The binder covers a surface of strands and adjoining loops, with a mix of hydrophobic, polar and charged side chains, on an acetyl-CoA carboxylase sequence from Paucilactobacillus. All structures and outcomes here are computed, not measured in an assay.

The target: MIETVKQASELIIERLDKAFKPKLHHRYQLMVVDNVYDQTYNFFLDIWHQHNRRRSIPLHSVVTYELQFLEQVINQITANTNLTIVYINFHQQRWPLSQRIIYGRTLDVNKQRKS

The starting antibody Fv: VH: QVKLVESGGGVVQPGRSLRLSCEASGFTVSSNNVHWVRQAPGKGLEWVAVIKGDGGEKYYADSVKGRFTISRDNSKNTVFMQMDSLRAEDTAVYYCHRAKSSEDKGTSYWGQGTLVTVSS VL: DIQMTQSPSTLSASVGDRVTITCRASQFVLNLVAWYQQKPGKAPKLLIYKASNLKSGVPSRFSGSGSETHFTLTISSLQPDDVATYYCQETFDPPFTFGQGTKVEIK

Predicted starting complex, target first:
């Protein structure tokens, strides 16, 4: 049975709510990784303490590897949270429904990627 | 039944070119990411390149950027790697590889490999 | 590039021993690490994906653990069929770097 947008988004929100404990001097963001190798979209909660030490809690792996499906999941999540969402390995791909460019962060910013 | 078959390996002189093929069955290369991984004789594994299914975005290891080009022909369900300006250090068995964690709790399919030897 | 450092390079153990192979990433790779087994003349075989998930059909004596930068592959009771070279790989950020490998032998 293929996971639905509702099932994926509700699970991510549920796990986010369990893990997200807003505290003074803590910073939080939702991170979405295009796992090009395994063909999944992986969701993490990133947590920083005062000294820039990052901890990333895995929330869910979306196995429907279609950008439109992901966009729908993201839309449901953003209706339920104000956390910043960052995108890794998406580069300048475009959301199929909204047509907006996915502005992301790449861990290899100081390395040139050649087509 | 997922299957990958590489071909096109051989012996070539430095500076020459070679084109590898990876023919896929049991999945379509237009909707799956396909990787090349190489292994020099007696050495470890080295990831070389990937072409994404939809969109066709390509990534390369630094050691091959500017010299190797990954591509595909959807009508033949085949991924290619054009290898230009070959060097002795490119000598390796080249595998094509498809990984997907959605189908059977982490699936991983490899071809049998094709040997490329670069020597004078 | 992310560097993946495996240890040990070679490991010799007796049948039935618990074997542990470690892999350290030069930067955070989350849980996106795979482990492979390779026998001479054969393509690699996936054992573990996303640090701790056992691929279907792999014996339950294999397990993986770790996150962020430190990862382990454990064989709870070494069998003769487990003689092979083992590789970790980060699957987080291209280029998807492999460790240098660990050769496992029976005493």
């Amino acid at each position: 049975m293929i996971e639905t947008v509702k099932q994926a988004s509700e699970l991510i929100i549920e796990r986010l709510d369990k893990a997200f404990k807003p505290k003074l001097h803590h910073r939080y963001q939702l991170m979405v990784v295009d796992n090009v190798y395994d063909q999944t979209y992986n969701f993490f909660l990133d947590i920083w303490h005062q000294h820039n030490r990052r901890r990333s809690i895995p929330l869910h792996s979306v196995v429907t590897y279609e950008l439109q499906f992901l966009e729908q999941v993201i839309n449901q999540i953003t209706a339920n949270t104000n956390l910043t969402i960052v995108y890794i390995n998406f580069h300048q791909q475009r959301w199929p429904l909204s047509q907006r460019i996915i502005y992301g962060r790449t861990l290899d910013v100081n390395k040139q990627r050649k087509s | 039944q997922v299957k990958l078959v590489e071909s096109g390996g051989g012996v070539v002189q430095p500076g020459r070119s070679l084109r590898l093929s990876c023919e896929a069955s049991g999945f379509t290369v237009s909707s799956n990411n396909v990787h090349w991984v190489r292994q020099a004789p007696g050495k470890g594994l080295e990831w070389v390149a990937v072409i994404k299914g939809d969109g066709g975005e390509k990534y390369y290891a630094d050691s091959v950027k500017g010299r190797f080009t990954i591509s595909r022909d959807n009508s033949k369900n085949t991924v290619f790697m054009q290898m230009d300006s070959l060097r002795a250090e490119d000598t390796a068995v080249y595998y094509c590889h498809r990984a997907k964690s959605s189908e059977d709790k982490g699936t991983s399919y490899w071809g049998q490999g094709t040997l490329v030897t670069v020597s004078s | 590039d992310i560097q993946m450092t495996q240890s040990p390079s070679t490991l010799s153990a007796s049948v039935g021993d618990r074997v542990t192979i470690t892999c350290r990433a030069s930067q955070f790779v989350l849980n996106l690490v795979a482990w492979y087994q390779q026998k001479p003349g054969k393509a690699p075989k996936l054992l573990i994906y996303k640090a701790s998930n056992l691929k279907s059909g792999v014996p339950s004596r294999f397990s993986g653990s770790g996150s962020e930068t430190h990862f382990t592959l454990t064989i709870s009771s070494l069998q003769p069929d487990d003689v092979a070279t083992y590789y970790c790989q980060e699957t987080f950020d291209p280029p998807f770097t492999f460790g240098q490998g660990t050769k496992v032998e029976i005493k």

H: and L: mark the binder's heavy and light chains, each numbered sequentially, and unprefixed residues belong to the target. Each variant is made from, and compared with, the best design so far, called the working design.

L:F92, in CDR-L3, packs against V33, I88 and L107, and its backbone hydrogen-bonds to N89. What does L:F92->W do to predicted binding? It impairs it. Tryptophan keeps those contacts, but L:L30 loses M31, so the larger ring may crowd its neighbours.

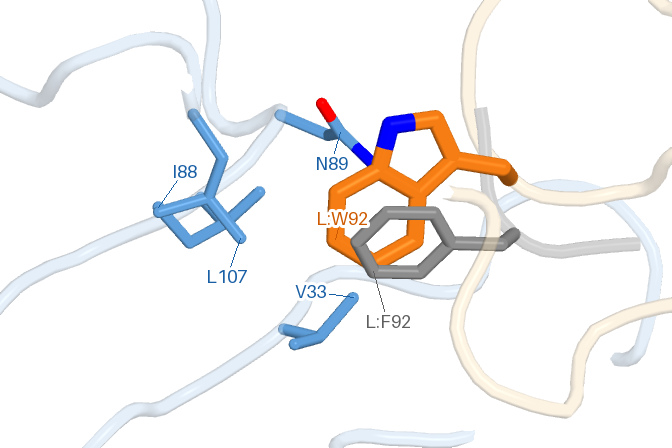
L:F92->W beside V33, I88, N89 and L107, with the old side chain gray, the new one orange and target residues blue. The close-ups each come from a single predicted structure, whose polar contacts are dashed; the text counts only contacts that most of the models share.

L:P95, in CDR-L3, has no steady contact with the target. Is L:P95->N tolerated? Yes, with predicted affinity about unchanged. Asparagine finds no lasting partner either, which probably explains the indifference.

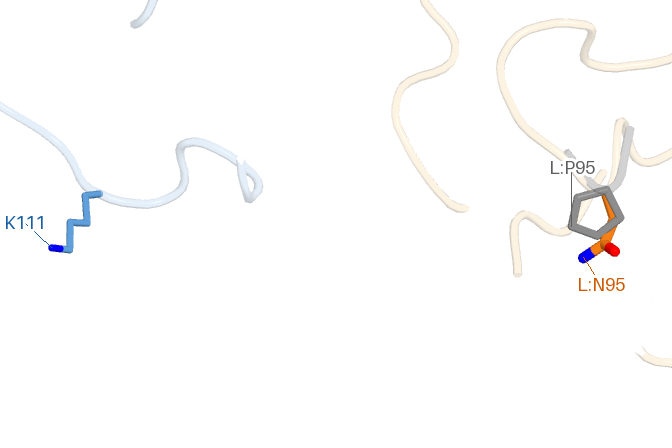
L:P95->N, shown with K111.

H:S102, in CDR-H3, only grazes V63. Does the H:S102->N variant gain or lose affinity? Neither, in the prediction. Asparagine grazes V63 too, so one small polar group seems as good as the other.

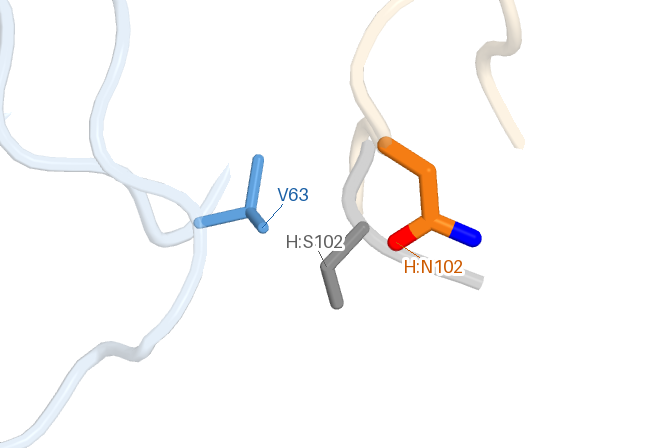
H:S102->N, shown with V63.

H:H35, in CDR-H1, packs against Y37. How does H:H35->W affect binding? It is predicted to impair it severely. No reliable bound arrangement emerges. Y37 sits closely surrounded by residues of both chains, and tryptophan probably takes up room it needs.

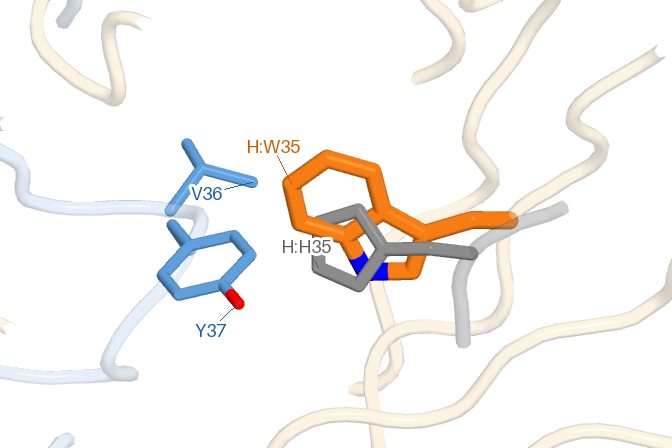
H:H35->W beside V36 and Y37.

H:N32, in CDR-H1, hydrogen-bonds to Q39. Can H:N32->D be made without loss of affinity? No, predicted affinity falls. Aspartate keeps the bond and also packs on Q39, so the contacts do not explain the loss. Negative charge near D38 may be the cost.

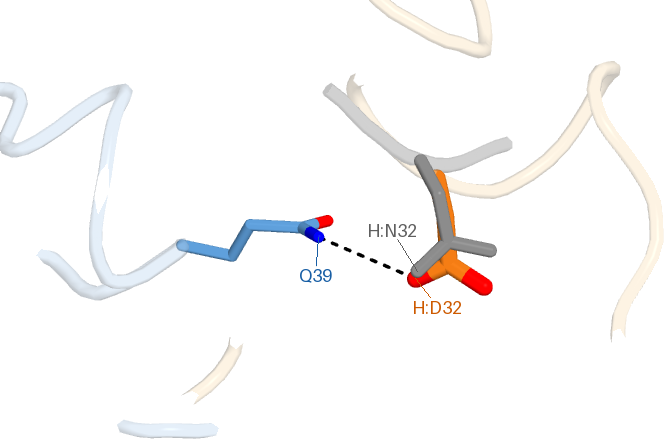
H:N32->D beside Q39.

L:F92 still lies against V33, I88 and L107. Does L:F92->Y raise or lower affinity? Computed affinity stays about level. Tyrosine loses L107 but keeps V33, I88 and the backbone bond to N89, suggesting that a ring of this size fits. The starting sequence remains the working design.

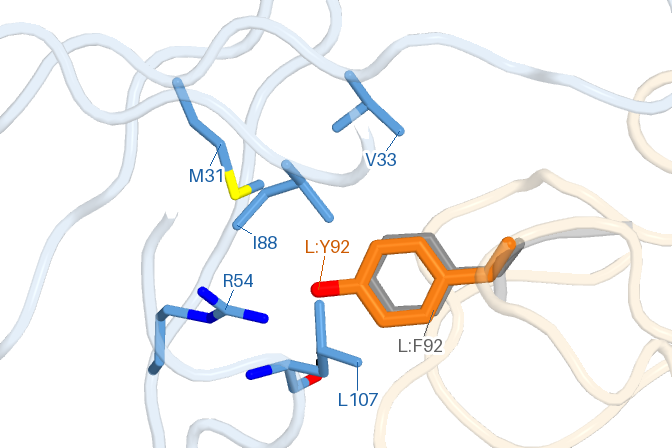
L:F92->Y among M31, V33, R54, I88 and L107.

H:A99, in CDR-H3, packs on Y37 and bonds to Q39 through its backbone, while L:F28, in CDR-L1, brushes R54 and L107. What do H:A99->P and L:F28->W together do to binding? They improve it in the prediction, and both enter the working design. Proline keeps alanine's contacts, tryptophan packs on L107, and the binder shifts, with L:F92 trading V33 for packing on N89. A stiffer loop or a broader ring could help, but their effects cannot be separated.

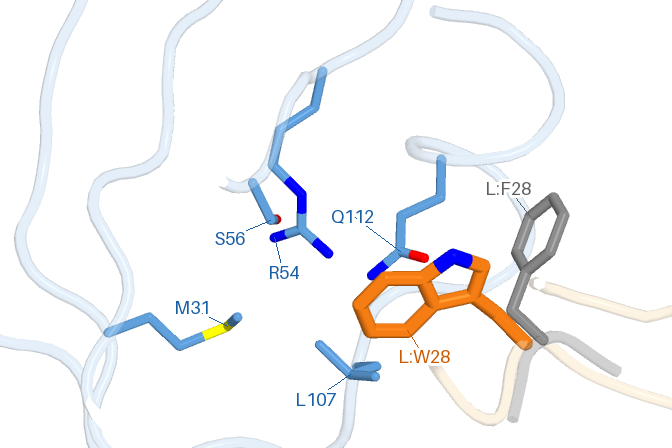
L:F28->W with M31, R54, S56, L107 and Q112, the old binder laid onto the new pose.

L:L30, in CDR-L1, packs against F44. Is L:L30->G tolerated? No, predicted affinity drops sharply. Glycine hardly reaches F44, the binder shifts, and H:K52 loses its hold on Y65. Leucine likely provides hydrophobic contact that helps seat the whole Fv.

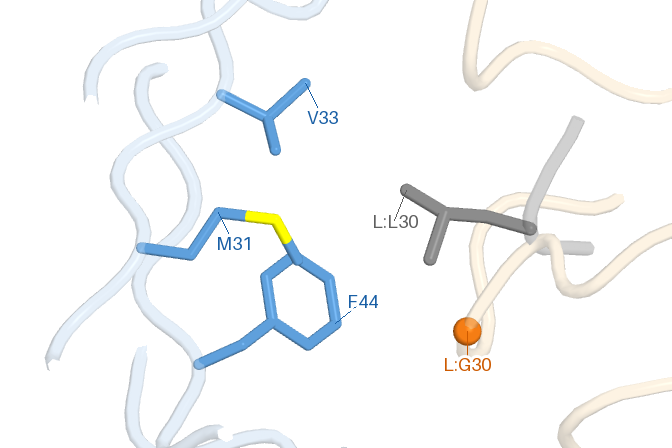
L:L30->G beside M31, V33 and F44.

H:S101, in CDR-H3, packs on D38 and shares a backbone-to-backbone hydrogen bond with it. Does the H:S101->D variant gain or lose affinity? It is predicted to lose a great deal. The bond disappears and aspartate scarcely meets D38, as expected if the two carboxylates repel.

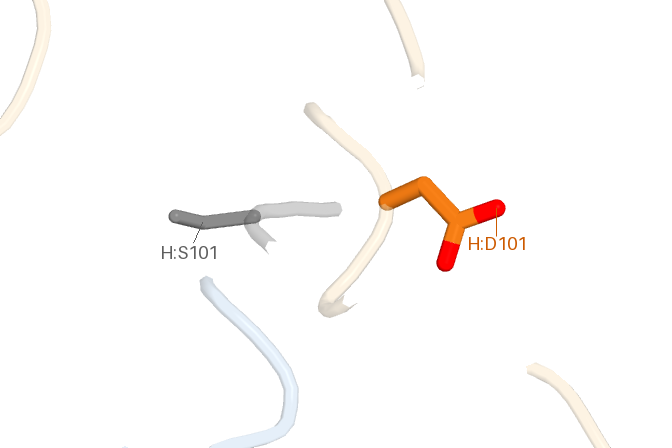
H:S101->D, the old binder laid onto the new pose, with no target residue close enough to draw.

L:F92 now packs on N89 and L107, with its backbone bonded to N89. How does L:F92->L affect binding? It greatly impairs predicted binding. Leucine keeps L107 and the bond but stops packing on N89, and L:D93 loses its hydrogen bond to H91. With tyrosine tolerated and tryptophan unfavourable, the site seems to prefer a single flat ring.

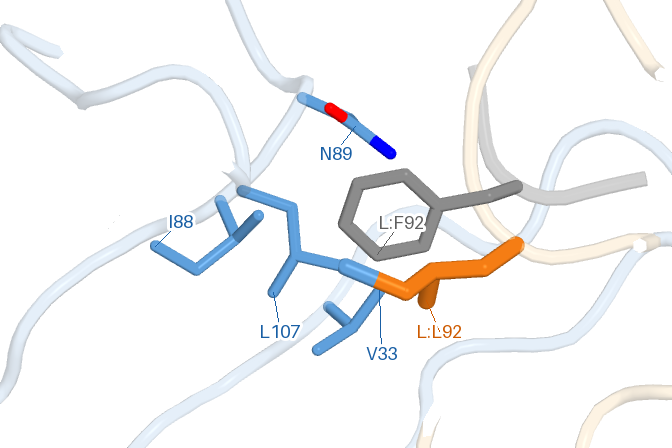
L:F92->L beside V33, I88, N89 and L107.

H:S101 rests against D38, and L:W28 against L107. Can H:S101->L and L:W28->F be made together without loss of affinity? No, computed affinity declines. Leucine packs on Y37 and D38 and keeps a backbone bond to D38, while phenylalanine only skims R54 and L107. Looser packing at L:28 is a plausible cause, though either replacement could be responsible.

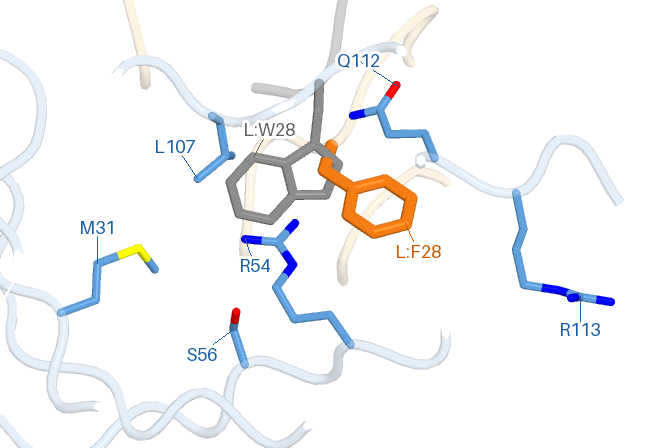
L:W28->F with M31, R54, S56, L107, Q112 and R113.

L:W28 packs on L107. Does L:W28->R on its own raise or lower affinity? It raises predicted affinity and joins the working design. Arginine forms a salt bridge with D46 and lies against R54, while L:E68 comes to pack on R55. The salt bridge apparently outweighs the like charge of R54, perhaps because flat guanidinium groups can stack.

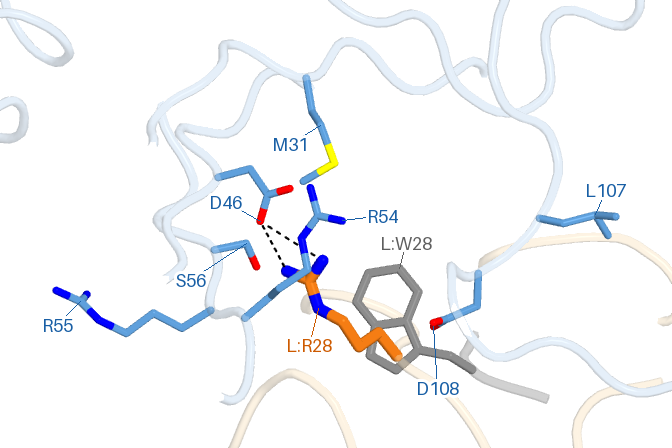
L:W28->R among M31, D46, R54, R55, S56, L107 and D108.

H:E103, in CDR-H3, makes only slight contact with V63. What does H:E103->G do to binding? It improves modelled binding and is carried forward. Glycine does no more at V63, but H:S101 and H:S102 gain hydrogen bonds to D38. Removing a negative charge, or freeing the backbone, may let the loop settle against that aspartate.

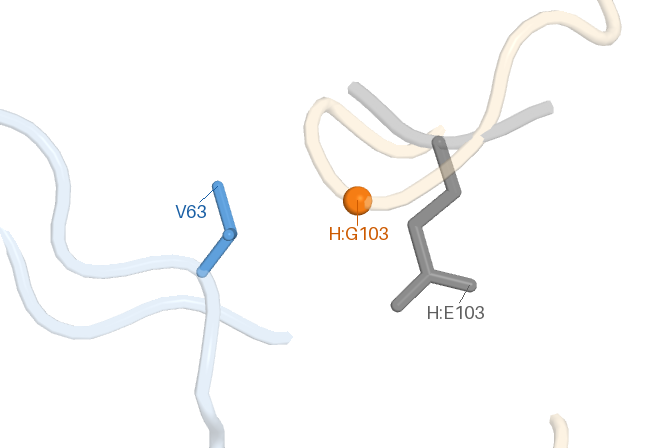
H:E103->G, shown with V63.

L:L32, in CDR-L1, lightly touches V33, N35, N42 and F44. Is L:L32->R tolerated? No, the predicted loss of affinity is large. The binder adopts a different pose, in which arginine pairs with D17, outside the original site. The long, charged side chain probably cannot fit where leucine sat.

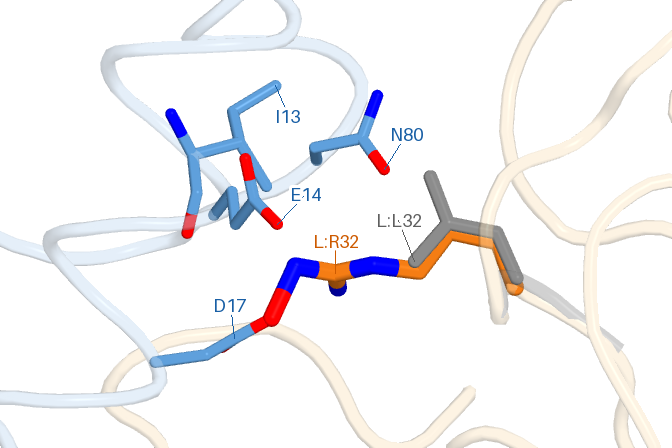
L:L32->R with I13, E14, D17 and N80, the old binder laid onto the new pose.

H:N32 by now only grazes Q39, and H:S101 hydrogen-bonds to the backbone of D38. Does a variant with H:N32->R and H:S101->Y gain or lose affinity? Neither, as predicted affinity is roughly conserved, and the pair is not kept. Arginine stays marginal, tyrosine trades the bond for packing on D38 and Q39, and H:K52 loses Y65. Gains and losses may cancel.

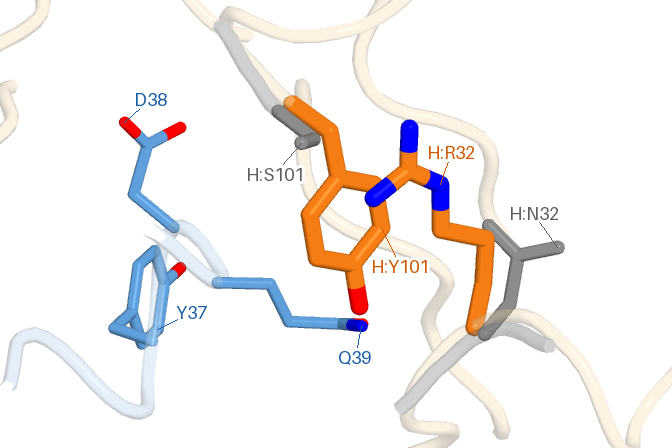
H:S101->Y and H:N32->R beside Y37, D38 and Q39.

H:D54, in CDR-H2, brushes Y65. How does H:D54->A affect binding? It has no clear predicted effect and is not kept. Alanine makes no steady contact, suggesting that aspartate contributes little at this edge.

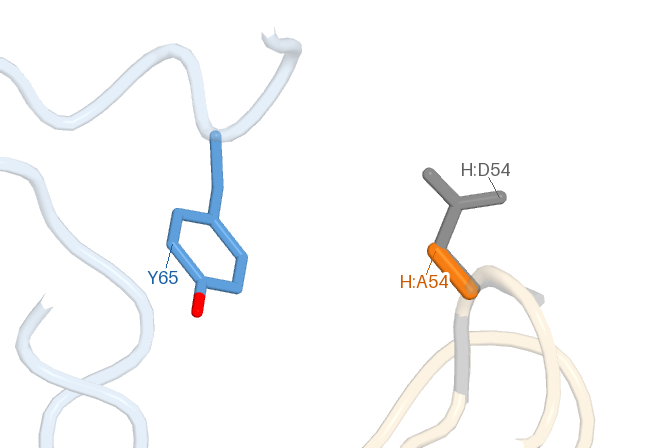
H:D54->A, shown with Y65.

The best design overall carries H:A99->P, H:E103->G and L:F28->R, the last reached by way of tryptophan. Its interface is modelled with confidence, and its predicted binding is far better than that of the start.

Its sequence: VH: QVKLVESGGGVVQPGRSLRLSCEASGFTVSSNNVHWVRQAPGKGLEWVAVIKGDGGEKYYADSVKGRFTISRDNSKNTVFMQMDSLRAEDTAVYYCHRPKSSGDKGTSYWGQGTLVTVSS VL: DIQMTQSPSTLSASVGDRVTITCRASQRVLNLVAWYQQKPGKAPKLLIYKASNLKSGVPSRFSGSGSETHFTLTISSLQPDDVATYYCQETFDPPFTFGQGTKVEIK

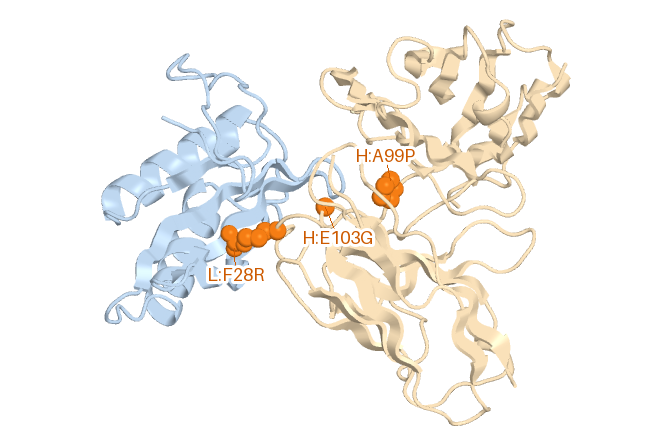
The whole final complex, target pale blue and binder pale orange, with side chains that differ from the start as orange spheres.

The predictions favor a close fit around the target's V36 to Q39 stretch. Y37 is enclosed by H:H35, H:P99, L:Q89, L:T91 and L:F96 and hydrogen-bonds to L:Q89 and L:Y36, while H:N33 bonds to V36 and Q39. D38 takes hydrogen bonds from the serines at H:101 and H:102, apparently helped by glycine at H:103, and a salt bridge from L:K50.

Across the rest of the site, they favor a hydrophobic side chain at L:30 against F44, phenylalanine or tyrosine at L:92 near I88 and N89, and arginine at L:28 to reach D46. L:P95 and H:D54 appear more forgiving.

They disfavor acidic residues near D38 and Q39, at H:101, H:32 or H:103, along with extra bulk at H:35, tryptophan or leucine at L:92, glycine at L:30 and arginine at L:32.